Biochemist: The target is a bacterial acylphosphatase, and the binder is a nanobody.

The target sequence is: MIRKHIIFSGRVQGVGFRYTSCYFAQSLGLTGWVKNLWDGDVEMEVQGDPKSVARLVERLHEGRFIRIEHMETEEIPVIKEGSFREIY

The starting nanobody is: EVQLVESGGGLVQPGGSLRLSCAASGRTISLMDMAWYRQAPGKGRELVAGITLRGSTDYADSVKGRFTISRDNAKNTLYLQMNSLRPEDTAVYYCAARFLDFGFKYLLDSDIFKYWGQGTLVTVSS

This is the structural model for those sequences.
């Protein structure tokens, strides 16, 4: 069980990024949240099995209109959490 | 999607050197953690060296001081410089990649790497 904080940069807003994140995170049993930042980046916290977290990030890189050009990542403490959702 | 193709293997005498290459296509390696693994006949696959997407490197104890992992983002290629080769370095060498920066925490867990090359054979014998 790990939790990651990630800032995604590139063509990541207006391209279905948050929808795709929620869809695959729920299917992978991951918890956390995703939101758009004012500067055009996307911020995420994601928690779960390390392999499942890796699969989510892989699916986002494979998104048809998504182009991740940079990721700033940090491991953070796990918390009690039961869902993955968009936040604002 | 991401494809990895190794090259540079061959036959070399003990004490010799080889440089392995792993050419990536589909996505830039600057977004990936990458590693070299090797597998000798009849043995399990073992980590040789890893490089994080931030450029930090780590090595198996058996190769420290002799092998150097590096990458060239402009050529989208990972390298392994192997010096002072020994017969026990004989193996098929595999390039592996994953998108998420796990650091070195899970390098020994080969299952977390999604993308693998076909391997290149290195034979060290007199």

Where does it sit?

Structural biologist: Against a target helix spanning Pro50 to Glu62 and the neighbouring strands, mostly through its CDR3 loop. Numbering is sequential along each chain. All structures and binding outcomes here are computed predictions, not measurements.

Biochemist: Call the best design so far the parent. What happens with Arg54 to Lys, Leu100 to Arg and Lys114 to Leu?

Structural biologist: Arg54 and Lys114 form salt bridges with target Glu72 and Glu62, respectively, while Leu100 rests against target Val53 and Val57. Predicted binding is reduced, and no reliable pose emerges. Putting charge against valines and removing a salt bridge could both hurt.

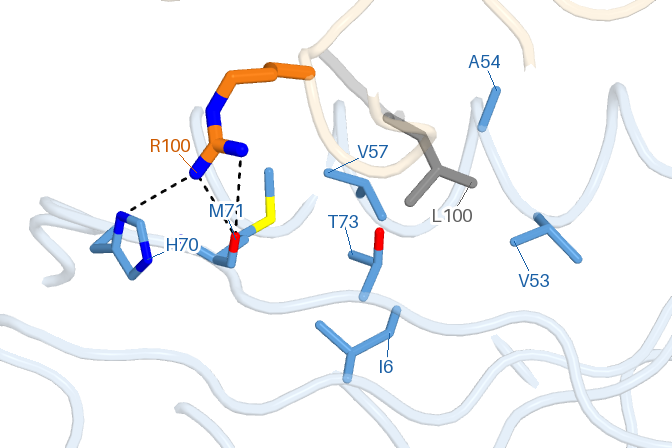
Leu100 to Arg near target Val53 and Val57, with the old side chain gray, the new one orange and target residues blue. The close-ups each come from a single predicted structure, whose polar contacts are dashed; the text counts only contacts that most of the models share.

Biochemist: And Arg98 to Asn, Phe99 to Tyr and Gly103 to Asp?

Structural biologist: Of these CDR3 residues, only Phe99 has steady contacts, with target Glu58 and His61. Predicted binding is improved, making this the parent. Tyr99 keeps those contacts, Asn98 grazes target Ala54, and binder Tyr106 gains a hydrogen bond to target Glu75. That may help offset Asp103 lying near the same negative charge.

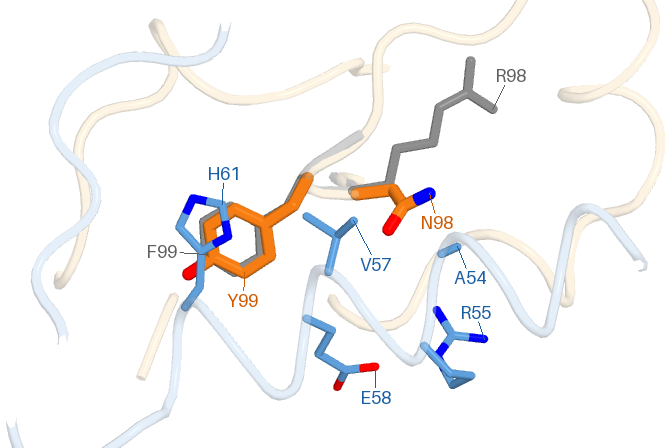
Phe99 to Tyr and Arg98 to Asn beside target Ala54, Glu58 and His61.

Biochemist: What about Phe102 to His alone?

Structural biologist: Phe102 covers target Ile2, Pro50 and Ala54. The mutation reduces predicted binding. The pose becomes uncertain, probably because polar histidine suits that hydrophobic patch poorly.

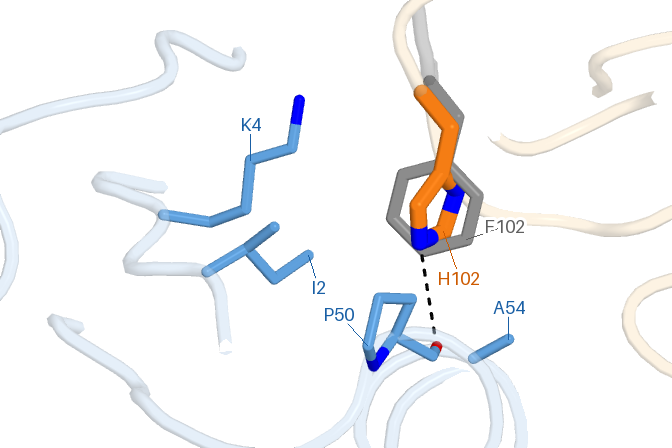
Phe102 to His among target Ile2, Pro50 and Ala54.

Biochemist: How about Leu31 to Gly, Tyr99 to Asp and Leu100 to Phe?

Structural biologist: Leu31, in CDR1, touches target His61 and His70; Tyr99 meets target Glu58 and His61; Leu100 meets target Val53, Ala54 and Val57. Predicted binding is greatly reduced, with no dependable pose. Asp99 may repel Glu58, and Phe100 may fit badly.

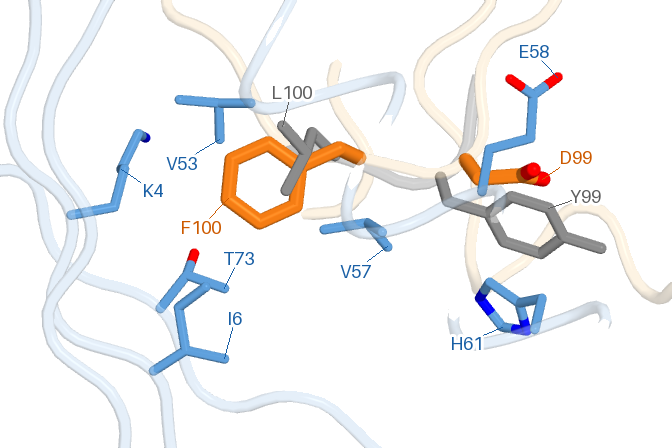
Leu100 to Phe and Tyr99 to Asp near target Val53, Val57 and Glu58.

Biochemist: Tyr99 to Arg, Lys114 to Thr and Tyr115 to Ala?

Structural biologist: Tyr99 lies against target Glu58 and His61, Lys114 pairs with target Glu58 and Glu62, and Tyr115 hydrogen-bonds to Glu62. This mutant has reduced predicted binding and no clear placement. Arginine apparently cannot replace what is lost along this acidic stretch.

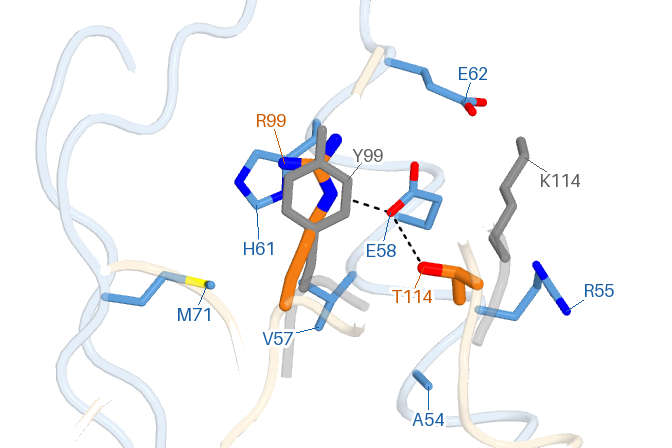
Tyr99 to Arg and Lys114 to Thr facing target Glu58, His61 and Glu62.

Biochemist: What of Arg27 to Leu, Asp101 to Asn and Tyr106 to Met?

Structural biologist: Arg27, in CDR1, brushes target His61. Asp101 hydrogen-bonds to target Lys4 and Thr73, while Tyr106 covers target Ile2 and Pro50 and bonds to Glu75. Predicted binding is sharply reduced. The pose is unresolved, but losing tyrosine's ring and hydroxyl is one plausible cause.

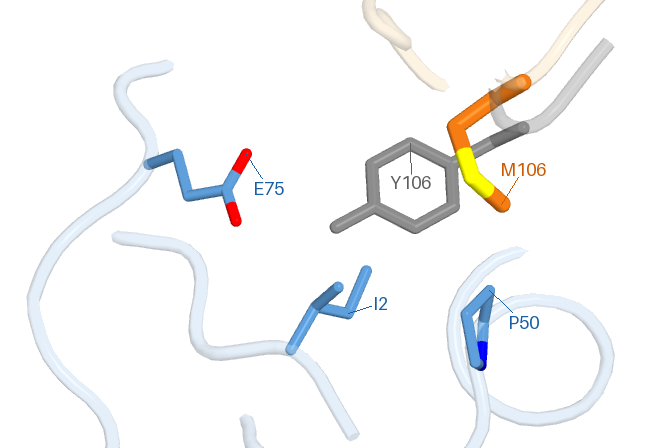
Tyr106 to Met beside target Ile2, Pro50 and Glu75.

Biochemist: And Ile112 to Asn by itself?

Structural biologist: This CDR3 isoleucine only skims target Pro50 and Ala54. Predicted binding is reduced, with no settled pose. Such light contacts hardly explain it; perhaps the hydrophobic side chain also supports the loop.

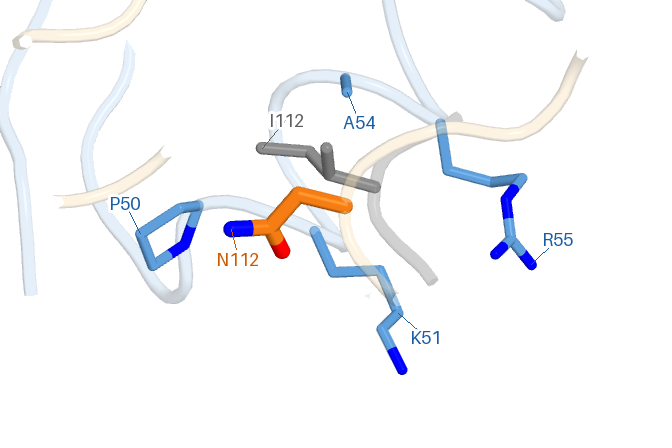
Ile112 to Asn near target Pro50 and Ala54.

Biochemist: What do Asp33 to Val, Leu53 to Ser and Leu108 to Gly do?

Structural biologist: They fall in CDR1, CDR2 and CDR3, respectively. Leu53 grazes target Met71, and the others lack steady contacts. Predicted binding is greatly improved, and this becomes the parent. None of the new residues steadily touches the target, so the effect may come through loop shape. Binder Asn98 now hydrogen-bonds to target Glu58, and Leu100 reaches target Thr73, although some contacts go, including Lys114's salt bridge to Glu58.

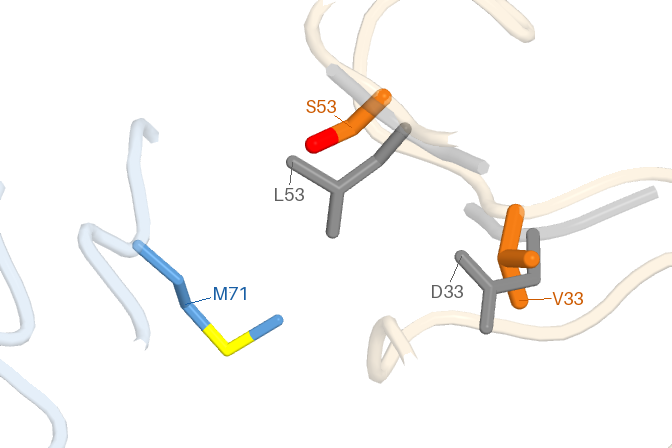
Leu53 to Ser and Asp33 to Val, with target Met71.

Biochemist: Suppose the mutations are Arg54 to Tyr, Asn98 to Arg and Ile112 to Leu.

Structural biologist: Arg54 pairs with target Glu72, Asn98 bonds to target Glu58, and Ile112 leans on target Pro50 and Lys51. Predicted binding is strongly reduced. Leu112 keeps its partners, but Tyr54 only brushes target Thr73 and Arg98 scarcely meets Glu58, suggesting that the lost polar bonds matter.

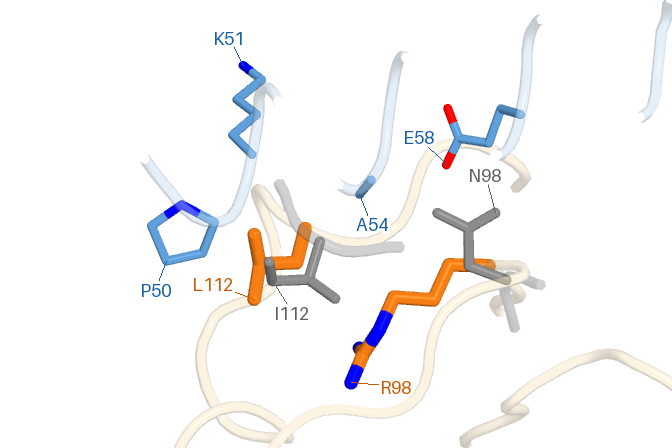
Ile112 to Leu and Asn98 to Arg beside target Pro50, Lys51 and Glu58.

Biochemist: Leu100 to Val, Asp103 to Phe and Tyr106 to Asn?

Structural biologist: Leu100 contacts target Val53, Val57 and Thr73. Asp103 sits near target Glu75, which Tyr106 bonds to while covering target Ile2 and Pro50. The result is greatly reduced predicted binding and no trustworthy pose. Shortening residues 100 and 106 probably costs more than relieving charge repulsion gains.

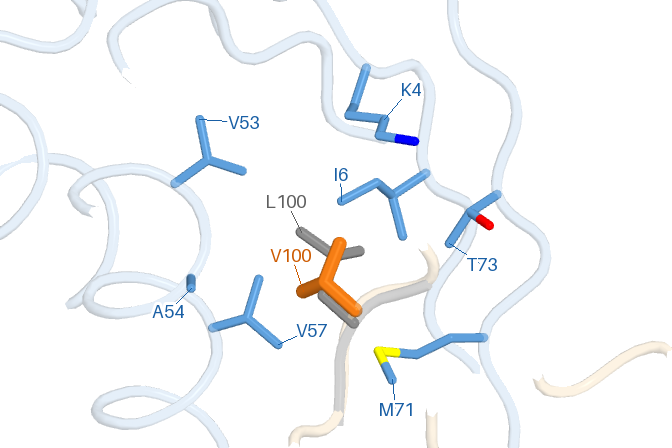
Leu100 to Val among target Val53, Val57 and Thr73.

Biochemist: How does Leu31 to Thr fare?

Structural biologist: In this parent, Leu31 lightly touches target Glu69 and His70. Predicted binding is improved, so the mutant becomes the parent. Thr31 makes no steady target contact, leaving the gain unexplained, though a small polar residue may suit the interface's edge.

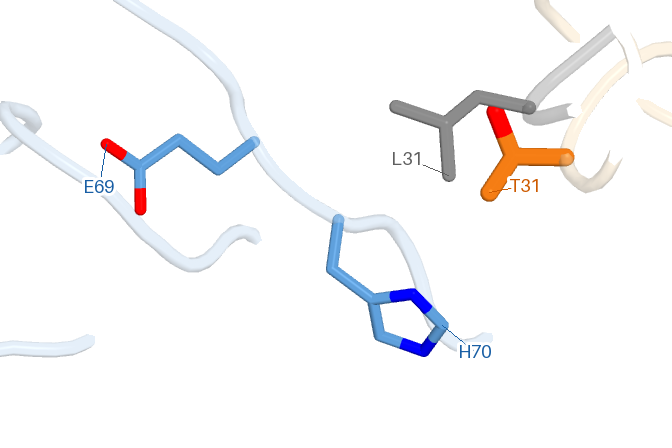
Leu31 to Thr near target Glu69 and His70.

Biochemist: And Arg54 to Thr, Asn98 to Leu and Asp103 to His?

Structural biologist: Arg54 engages target Glu72 and the Thr73 backbone, Asn98 bonds to target Glu58, and Asp103 neighbours target Glu75. Together the mutations greatly reduce predicted binding. Thr54 and His103 lack steady partners, and Leu98 merely grazes target Ala54 and Glu58. Again, lost polar bonds are the likely cost.

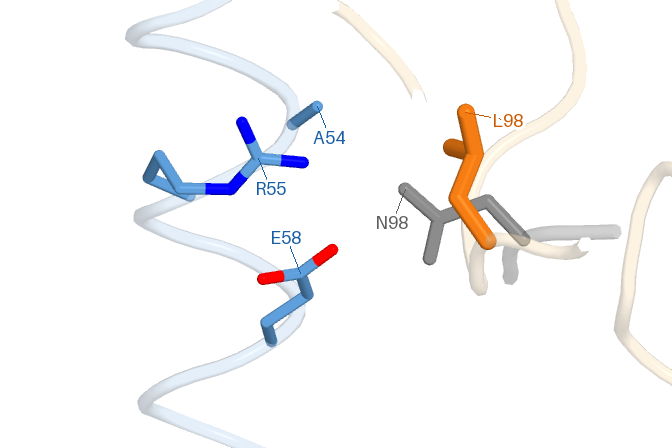
Asn98 to Leu beside target Ala54, Arg55 and Glu58.

Biochemist: What about Arg27 to His, Leu100 to Tyr and Asp111 to Arg?

Structural biologist: Arg27 skims target His61 and Ile68, and Leu100 nestles against target Val53, Val57 and Thr73. Asp111 touches target Lys51 and makes a backbone hydrogen bond to target Arg55. Predicted binding is much reduced, without a convincing pose. Tyr100 may be too bulky, and Arg111 would face positive charges.

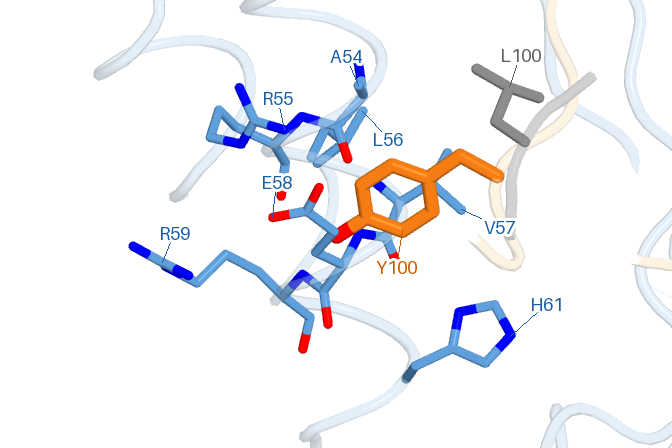
Leu100 to Tyr, overlaid on the parent's pose, near target Ala54, Val57 and Glu58.

Biochemist: Asn98 to Arg, Tyr99 to Phe and Gly108 to Leu?

Structural biologist: All restore starting residues. Asn98 bonds to target Glu58, Tyr99 rests on Glu58 and His61, and Gly108 has no steady partner. Predicted binding is greatly reduced. Yet Arg98 forms a salt bridge with Glu58, Phe99 keeps its contacts, and Leu108 still lacks any. The loop may shift, since binder Leu100 loses target Thr73 and binder Asp111 loses its bond to target Arg55.

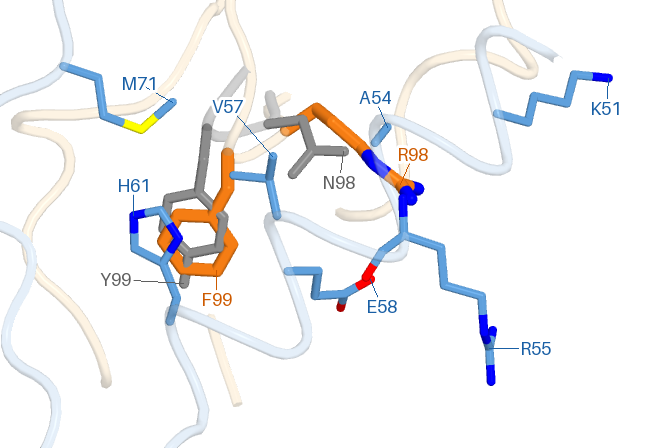
Asn98 to Arg and Tyr99 to Phe against target Ala54, Glu58 and His61.

Biochemist: What happens with Thr31 to Ser, Tyr99 to Phe and Asp109 to Thr?

Structural biologist: Thr31 has no steady partner, Tyr99 touches target Glu58 and His61, and Asp109 forms a salt bridge with target Lys51. Predicted binding is sharply reduced. Phe99 retains its contacts, while Ser31 and Thr109 have no steady ones. The missing salt bridge may contribute, as may losing Tyr99's hydroxyl or binder Tyr106's bond to target Glu75.

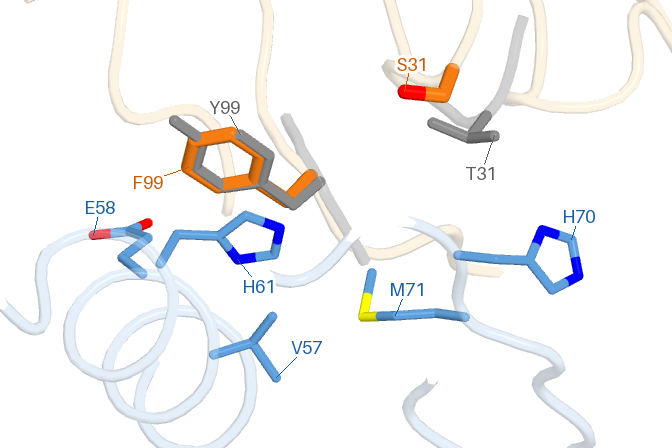
Tyr99 to Phe and Thr31 to Ser near target Glu58, His61 and His70.

Biochemist: And Leu100 to Phe alone?

Structural biologist: Leu100 sits against target Val53, Val57 and Thr73. This mutation greatly reduces predicted binding and leaves the pose uncertain. Both side chains are hydrophobic, so size and shape probably decide the fit.

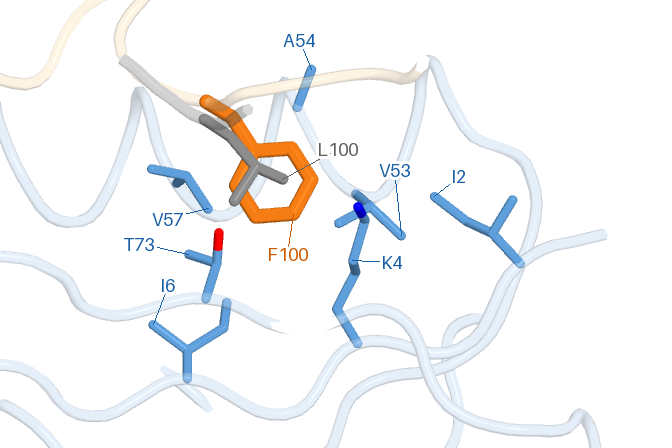
Leu100 to Phe among target Val53, Val57 and Thr73.

Biochemist: Which design is best overall?

Structural biologist: The parent carrying Leu31 to Thr, Asp33 to Val, Leu53 to Ser, Arg98 to Asn, Phe99 to Tyr, Gly103 to Asp and Leu108 to Gly. Its interface is confidently modelled, and predicted binding is greatly improved over the start.

Its sequence is: EVQLVESGGGLVQPGGSLRLSCAASGRTISTMVMAWYRQAPGKGRELVAGITSRGSTDYADSVKGRFTISRDNAKNTLYLQMNSLRPEDTAVYYCAANYLDFDFKYLGDSDIFKYWGQGTLVTVSS

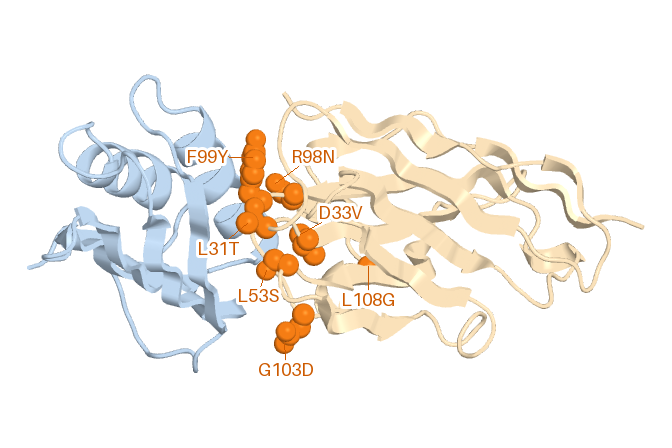
The final complex, with the target pale blue, the binder pale orange and side chains differing from the start as orange spheres.

Biochemist: So what does this target want from a binder?

Structural biologist: The predictions favor a hydrophobic CDR3 centre: Leu100 on target Val53 and Val57, Phe102 on target Ile2, Pro50 and Ala54, and Ile112 beside Pro50. Single mutations support each of these, and also threonine over leucine at binder position 31.

Around that centre, they favor complementary polar groups: Arg54, in CDR2, for target Glu72; Asn98 and Tyr99 for target Glu58; Tyr106 for target Glu75; Asp109 and Asp111 for target Lys51; and Lys114 for target Glu62. That evidence comes from combined mutations, as does the case for Val33, Ser53 and Gly108, so individual credit is uncertain. The predictions argue against an aromatic ring at binder position 100, polar replacements at 102 or 112, and giving up the surrounding salt bridges.